Target, the CID domain of Caenorhabditis elegans CID domain-containing protein 1: MADFTEQTLRQKLTNLSNHPSSIQTTSAWLLQNHSNRELIIRVWLKTVKKETHGSKIVNLLYVANDVSQNARKTCPQFKDEFFPAIESSFRHAIELKNAKEVEHAIGKLINVWKDRQIFTPSQCKRLHEVHQQVK

Starting binder: SSSLTEEEREELIQIIIFFGNYIRGYIPAFLEELENGEISEKQARYDYEDIKRKLKVLPELLEELEQ

In silico complex, binder last:
């Protein structure tokens, strides 16, 4: 396993593909390094905000989803600490031109998180309100 | 070749070992929860699909290693 560094973290997040093995192995690596979750979340959000391709933003959202859903076994607070960054990423994403792919992914994720009670009803309502501002 | 460097190959091997151990814990835990009635049918279906997705990762990683 590569040592955990901010440089390695940026490389893994930038190189995410839509392939399930890319999402799943990256998520597992982030969960292994949950003691660095503050740095992980900060760099994740910075990567989202720098990214201009909708498909790359979707990959980043999916890795955050997988971490949030699987954190129960290793670091339950990872999910709750990730939520403000996820909300900020949604606000960023609705401002992008031609963001239909990201808008679709956001809607799908909110439904999954509500159905699985990953986030509270209040949190899901906040995300839904952001999603409705896409117009 | 355009395949993995030696460093990339070693990292991939460690990822495969790590991920195999990561998912090995899921199946017994899921089956115990299901047997004990500790999860809803809906949650069980989500976990089953997640296990299937995770199990597909290992052959894909092995194919990358074969490069």
């Amino acid at each position: 396993m590569a040592d955990f560094t901010e440089q390695t973290l940026r490389q893994k997040l930038t190189n995410l593909s839509n392939h399930p093995s890319s999402i799943q192995t990256t998520s597992a690596w982030l969960l292994q390094n949950h003691s660095n979750r503050e740095l992980i979340i900060r760099v994740w959000l910075k990567t989202v905000k720098k990214e201009t391709h909708g498909s790359k933003i979707v990959n980043l959202l999916y890795v955050a989803n997988d971490v949030s859903q699987n954190a129960r076994k290793t670091c339950p607070q990872f999910k709750d600490e990730f939520f403000p960054a996820i909300e900020s990423s949604f606000r960023h994403a609705i401002e992008l031109k031609n963001a239909k792919e990201v808008e679709h992914a956001i809607g799908k994720l909110i439904n999954v998180w509500k159905d699985r009670q990953i986030f509270t009803p209040s949190q899901c309502k906040r995300l839904h309100e952001v999603h409705q501002q896409v117009k | 070749s355009s395949s993995l460097t030696e460093e990339e190959r070693e990292e991939l091997i460690q990822i495969i070992i790590f991920f195999g151990n990561y998912i090995r814990g899921y199946i017994p835990a899921f089956l115990e929860e299901l047997e004990n009635g500790e999860i809803s049918e809906k949650q069980a279906r989500y976990d089953y699909e997640d296990i299937k997705r995770k199990l597909k990762v290992l052959p894909e990683l092995l194919e990358e290693l074969e490069q």

Every structure and every effect on binding described here comes from computation, with nothing measured by experiment.

## Round 1

Q: Binder Glu64, on helix 2, grazes target Ser21. Would you expect changing glutamate 64 to asparagine to destabilise the complex?

A: Yes, the complex is likely destabilised, so the starting design stays. The variant cannot be placed reliably on the target, and so faint a contact does not explain why.

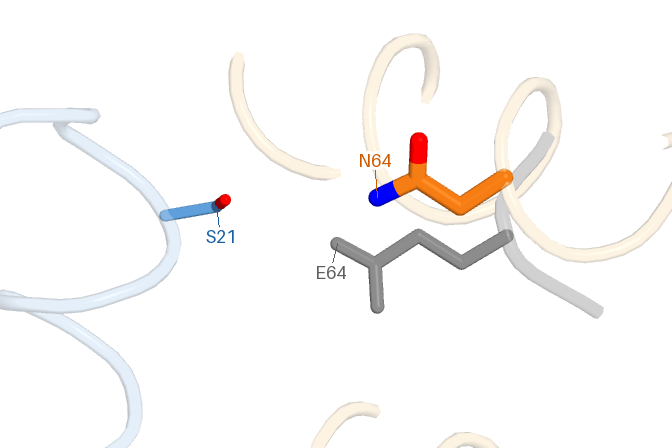
Glutamate 64 to asparagine, with the old side chain in gray, the new one in orange and target Ser21 in blue. Throughout, dashed lines are the polar contacts of just the one model drawn; the text goes by what most predictions agree on, which may be fewer bonds.

## Round 2

Q: Binder Ile15, on helix 1, rests against target Met1 and Thr25. Does changing isoleucine 15 to tyrosine leave the target bound more firmly?

A: No, far less firmly in the prediction, and Ile15 stays. No dependable pose emerges. The long aromatic side chain may be too bulky for a space that suits isoleucine.

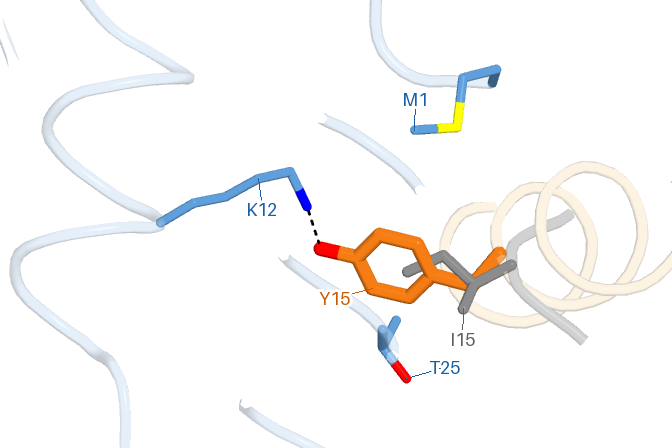
Isoleucine 15 to tyrosine, with target Met1, Lys12 and Thr25.

## Round 3

Q: On binder helix 2, Asp50 sits near the similarly charged target Asp66, Lys54 brushes target Gln24, Asp66 and Asn70, and Leu61 skims target Ser21 and Thr25. Binder Glu11, on helix 1, has no steady partner. Is changing glutamate 11 to tyrosine, aspartate 50 to asparagine, lysine 54 to threonine and leucine 61 to serine an upgrade?

A: No, it is a large predicted downgrade and is dropped. The binder's placement becomes uncertain, and no single substitution can be blamed.

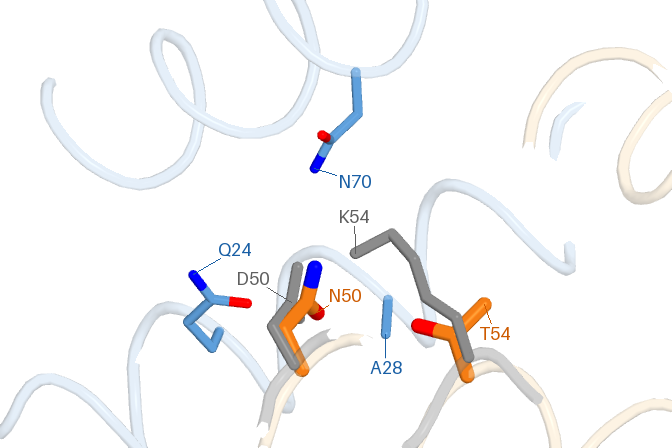
Aspartate 50 to asparagine and lysine 54 to threonine, with the old binder laid onto the new pose beside target Gln24, Ala28 and Asn70.

## Round 4

Q: Binder Phe18, on helix 1, lies against target Met1, Ala28 and Gln32. Is the phenylalanine 18 to methionine variant predicted to be the better binder?

A: Yes, predicted far better, and it becomes the best design so far. Met18 keeps target Met1 and Ala28 and trades Gln32 for Trp29. A flexible nonpolar chain probably fits this patch better than a rigid ring. Binder Gln14 also gains a hydrogen bond to the target Met1 backbone, while binder Glu33 and Asp50 form salt bridges with target Lys73 and Arg116, respectively.

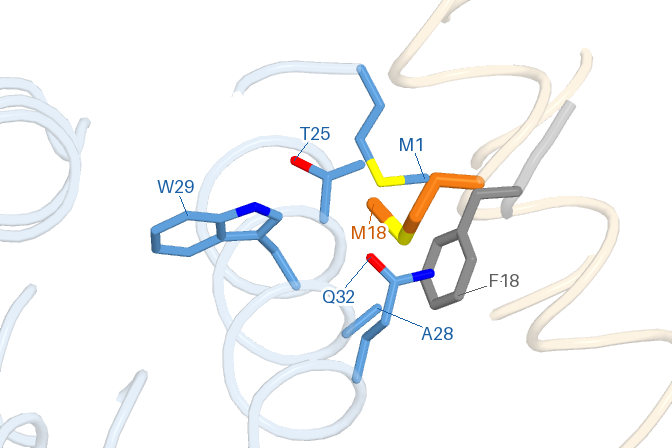
Phenylalanine 18 to methionine, with target Met1, Ala28, Trp29 and Gln32.

## Round 5

Q: Binder Gln43, on helix 2, lightly contacts target Arg72 and Arg116. If glutamine 43 to arginine were the only difference from the best design so far, would binding remain the same?

A: No, it is predicted to decrease, so Gln43 stays. Arg43 presses against target Arg72, and the two positive charges probably repel. Binder Asp50 also loses its bridge to target Arg116.

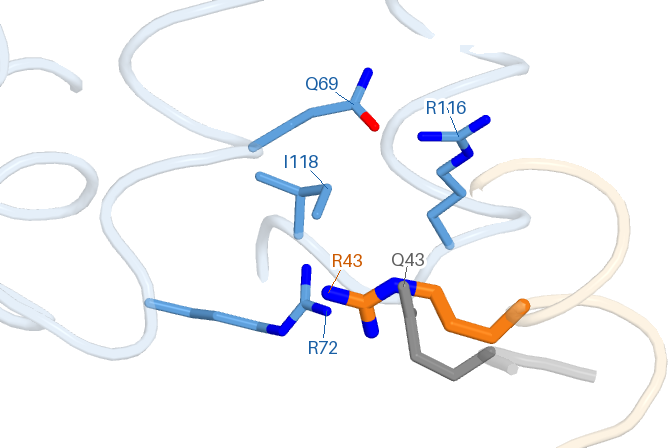
Glutamine 43 to arginine, with target Gln69, Arg72, Arg116 and Ile118.

## Round 6

Q: Binder Met18 touches target Met1, Ala28 and Trp29, and binder Lys54 hydrogen-bonds to target Asn70. Binder Glu32 (helix 1) and Tyr48 (helix 2) lack lasting target contacts. Would you expect changing methionine 18 to phenylalanine, glutamate 32 to lysine, tyrosine 48 to glutamate and lysine 54 to methionine to destabilise the complex?

A: Yes, it is likely much less stable, and the set is discarded. Phe18 keeps methionine's partners and adds target Gln32, while Met54 cannot make lysine's hydrogen bond. Round 4 makes the restored ring a suspect, though the other substitutions may contribute.

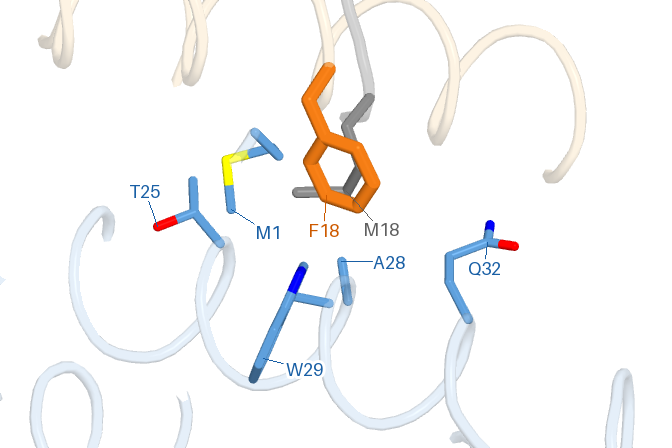
Methionine 18 to phenylalanine, with target Met1, Ala28, Trp29 and Gln32.

## Round 7

Q: Binder Pro59, on helix 2, makes no regular contact with the target. Does changing proline 59 to glycine leave the target held more firmly?

A: No, about as firmly in the model, so Pro59 remains. Gly59 finds no partner either. Elsewhere, binder Met18 gains target Thr25 while binder Asp50 loses target Arg116, and such shifts may cancel out.

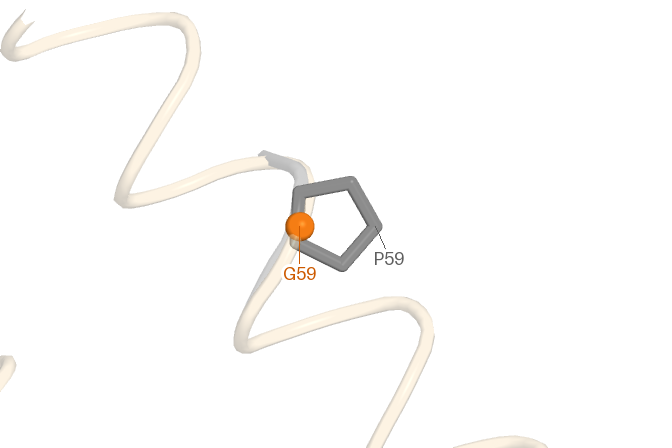
Proline 59 to glycine, with no target residue close enough to draw.

## Round 8

Q: On binder helix 1, Gln14 touches target Met1 and hydrogen-bonds to its backbone, Tyr22 leans on target Ala28 and Leu31, and Phe30 grazes target Lys73. On helix 2, Lys42 pairs with target Asp115. Is changing glutamine 14 to valine, tyrosine 22 to phenylalanine, phenylalanine 30 to glutamate and lysine 42 to asparagine an upgrade?

A: No, it is computed to be a steep downgrade, and none is kept. The model finds no trustworthy arrangement. Removing polar groups that reach the target may matter, but the effects cannot be separated.

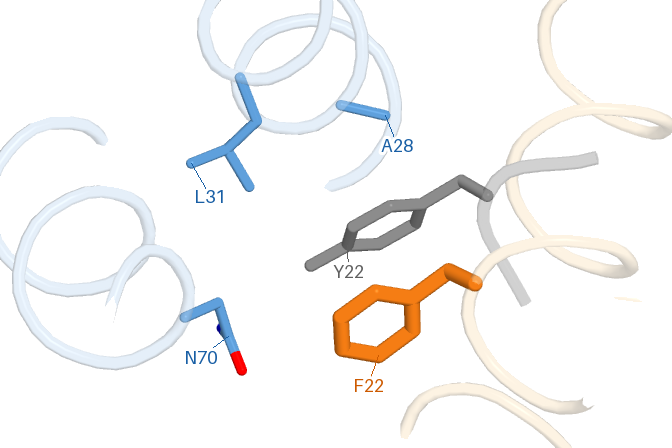
Tyrosine 22 to phenylalanine, with target Ala28, Leu31 and Asn70.

## Round 9

Q: Binder Phe19, on helix 1, covers target Gln24, Thr25 and Ala28. Is the phenylalanine 19 to glutamine variant predicted to bind better?

A: No, predicted far worse, and Phe19 stays. The binder no longer docks convincingly. A polar amide probably cannot replace the broad nonpolar face that the ring lays against this target helix.

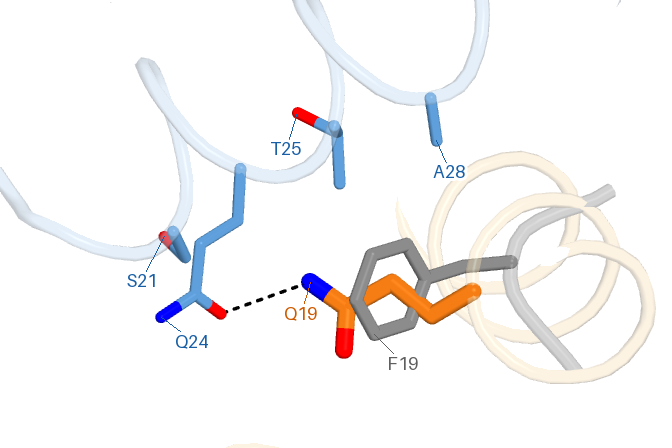
Phenylalanine 19 to glutamine, with target Ser21, Gln24, Thr25 and Ala28.

## Round 10

Q: Binder Tyr22 contacts target Ala28 and Leu31, while binder Glu10 and Pro28 (helix 1) and Glu64 have no steady partners. Would binding remain the same after changing glutamate 10 to alanine, tyrosine 22 to histidine, proline 28 to alanine and glutamate 64 to lysine?

A: No, it is expected to fall sharply, and the set is dropped. The pose is unresolved. Histidine, smaller and more polar, may cover tyrosine's patch poorly, but it is not tested alone.

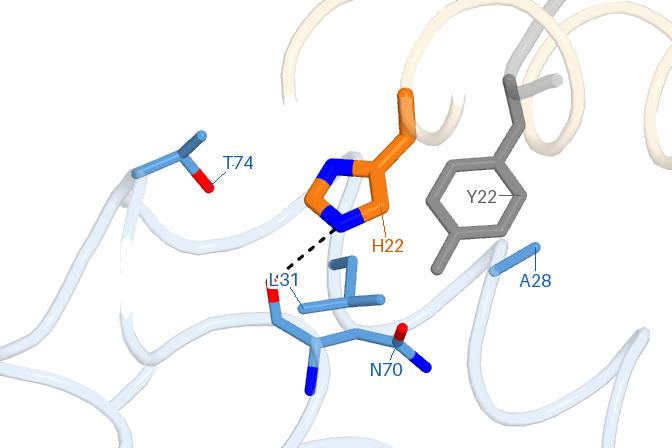
Tyrosine 22 to histidine, with target Ala28, Leu31, Asn70 and Thr74.

## Round 11

Q: Binder Arg53, on helix 2, lies near another positive charge, target Arg116. Would you expect changing arginine 53 to lysine to destabilise the complex?

A: No, it is likely stabilised slightly, and Lys53 joins Met18 in the best design so far. Its backbone hydrogen-bonds to target Gln24. Lysine is still positive, but its charge no longer sits close to target Arg116, which may ease repulsion.

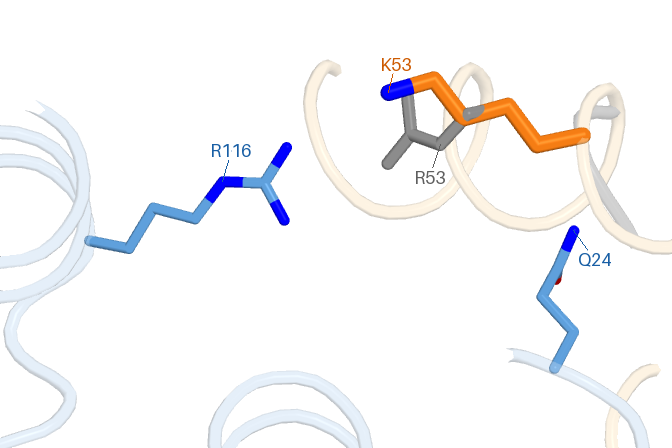
Arginine 53 to lysine, with target Gln24 and Arg116.

## Round 12

Q: Binder Ser3, in the opening loop, has no lasting hold on the target. Does changing serine 3 to lysine leave the target bound more firmly?

A: No, about as firmly by prediction, so Ser3 stays. Lys3 also lacks a partner, which probably explains the indifference. Binder Glu11 bridges to target Lys12 and takes over from binder Gln14 in bonding to the target Met1 backbone.

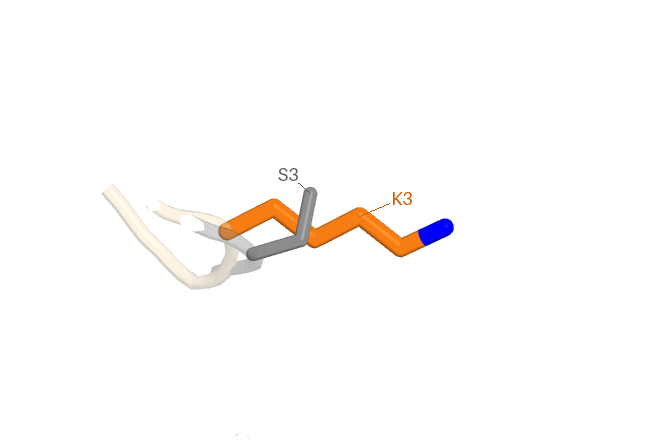
Serine 3 to lysine, with no target residue near enough to show.

## Round 13

Q: Binder Glu6, early in helix 1, does not steadily engage the target. Is changing glutamate 6 to proline an upgrade?

A: No, it is more of a predicted sidegrade and is not carried forward. Pro6 makes no steady contact either. Proline often disrupts helices, but is probably tolerated here because a helix's first turn does not need its backbone hydrogen-bond donor.

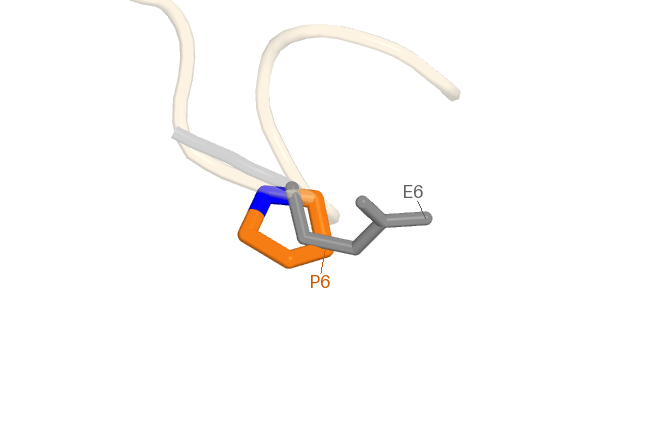
Glutamate 6 to proline, with no target residue within drawing range.

## Round 14

Q: Binder Leu61, on helix 2, only skims target Ser21 and Thr25. Is the leucine 61 to methionine variant predicted to be the better binder?

A: No, predicted far worse, and Leu61 remains. No reliable complex emerges. Such light contacts do not explain so large a loss, though branched leucine may help hold the binder's helices in place.

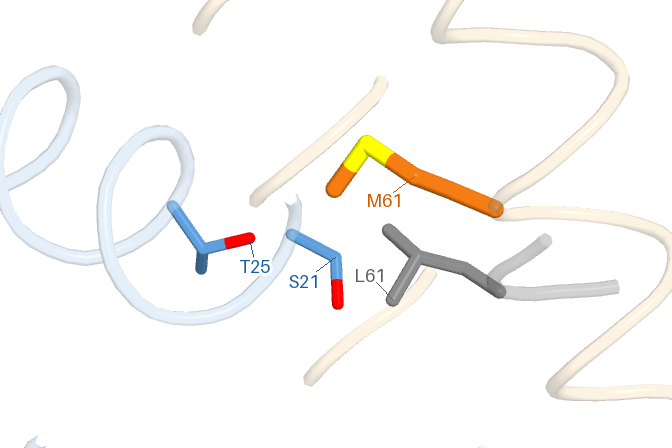
Leucine 61 to methionine, with target Ser21 and Thr25.

## Round 15

Q: Binder Asp50 forms a salt bridge with target Arg116. If aspartate 50 to glutamine were the only substitution, would binding remain the same?

A: No, predicted binding drops greatly, so Asp50 stays. Gln50 merely brushes target Asp66, Gln69 and Asn70. The negative charge facing target Arg116 seems important, and gains elsewhere, including a hydrogen bond from binder Tyr46 to target Gln69, do not compensate.

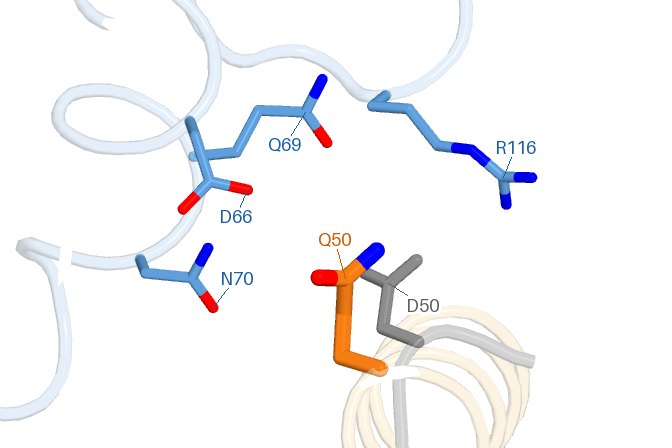
Aspartate 50 to glutamine, with target Asp66, Gln69, Asn70 and Arg116.

## Round 16

Q: Binder Gln14 touches and hydrogen-bonds to target Met1. Binder Ser3, along with Lys52 and Leu65 on helix 2, has no steady partner. Would you expect changing serine 3 to lysine, glutamine 14 to proline, lysine 52 to glutamine and leucine 65 to alanine to destabilise the complex?

A: Yes, it is likely destabilised, and the set is rejected. Pro14 still touches target Met1 but loses the hydrogen bond, and the others remain unengaged. A mid-helix proline may distort helix 1, although this round does not isolate it.

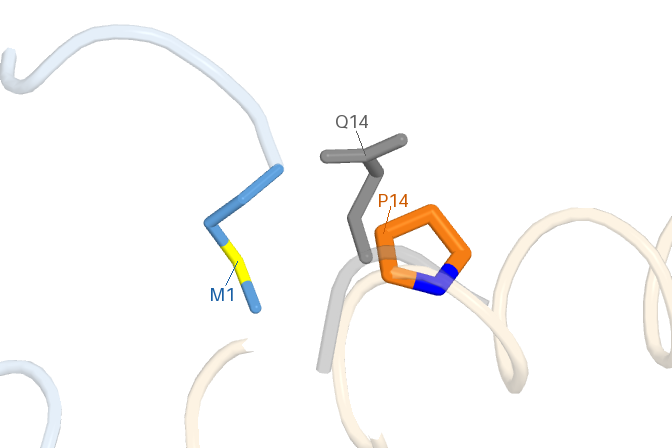
Glutamine 14 to proline, with target Met1.

## Round 17

Q: Binder Lys54, on helix 2, hydrogen-bonds to target Asn70. Does changing lysine 54 to leucine leave the target held more firmly?

A: No, less firmly in the model, and Lys54 stays. Leu54 only just reaches target Gln24, and binder Glu33 loses its bridge to target Lys73. This polar spot probably favors a long hydrogen-bond donor.

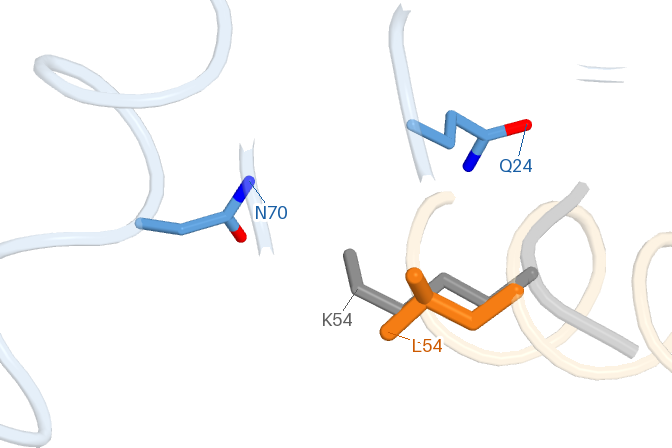
Lysine 54 to leucine, with target Gln24 and Asn70.

## Round 18

Q: Binder Phe30, on helix 1, makes glancing contact with target Lys73. Is changing phenylalanine 30 to aspartate an upgrade?

A: No, it is a computed sidegrade, so Phe30 remains. Asp30 forms a salt bridge with target Lys73, but binder Glu33 loses its own bridge to that lysine, and binder Asp47 loses one to target Arg72. The new pairing seems only to replace existing ones.

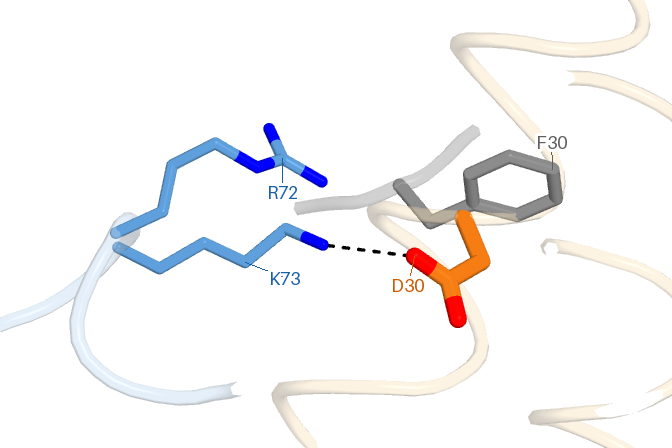
Phenylalanine 30 to aspartate, with target Arg72 and Lys73.

## Round 19

Q: On binder helix 1, Ala29 rests on target Lys73, while Pro28 and Glu35 lack steady partners, as does the binder's terminal Gln67. Is a variant changing proline 28 to alanine, alanine 29 to serine, glutamate 35 to lysine and glutamine 67 to asparagine predicted to bind better?

A: Yes, predicted better, and all four are kept. Ser29 still touches target Lys73, and the others stay unengaged. Binder Ile15 and Leu61 settle against target Met1 and Thr25, respectively, although binder Gln14 and Tyr26 lose hydrogen bonds. Removing proline may relax helix 1, but no one substitution can take the credit.

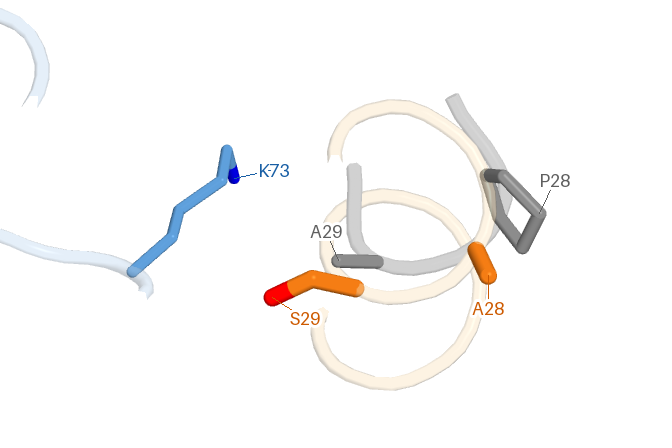
Alanine 29 to serine and proline 28 to alanine, with target Lys73.

## What the predictions favor

The best design overall carries the substitutions from rounds 4, 11 and 19 and is predicted to bind far better than the start, with a confidently modelled interface.

Final binder: SSSLTEEEREELIQIIIMFGNYIRGYIASFLEELKNGEISEKQARYDYEDIKKKLKVLPELLEELEN

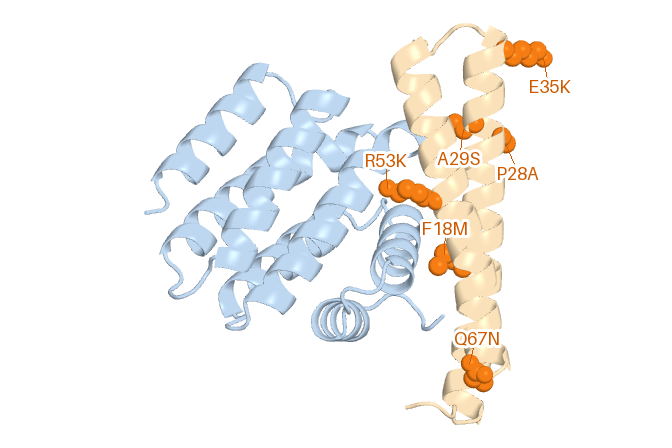
The whole final complex, with the target in pale blue, the binder in pale orange and side chains that differ from the start as orange spheres.

On binder helix 1, the predictions favor a closely fitted, largely nonpolar face against target Met1 and the target helix from Gln24 to Leu31. That means branched Ile15, flexible Met18 and aromatic Phe19, alongside Tyr22, whose role is never tested alone.

On binder helix 2, they favor a negative charge at 50 for target Arg116, a long hydrogen-bond donor at 54 for target Asn70, leucine at 61 beside target Thr25 and, slightly, lysine over arginine at 53. Binder Glu33 and Asp47 already pair with target Arg72 and Lys73, and another acid at binder position 30 brings no predicted gain.

In the binder, the predictions argue against a bulky ring at 15 or 18, a polar amide at 19, a positive charge at 43, removing the charge at 50, a nonpolar side chain at 54 and even the seemingly mild methionine at 61.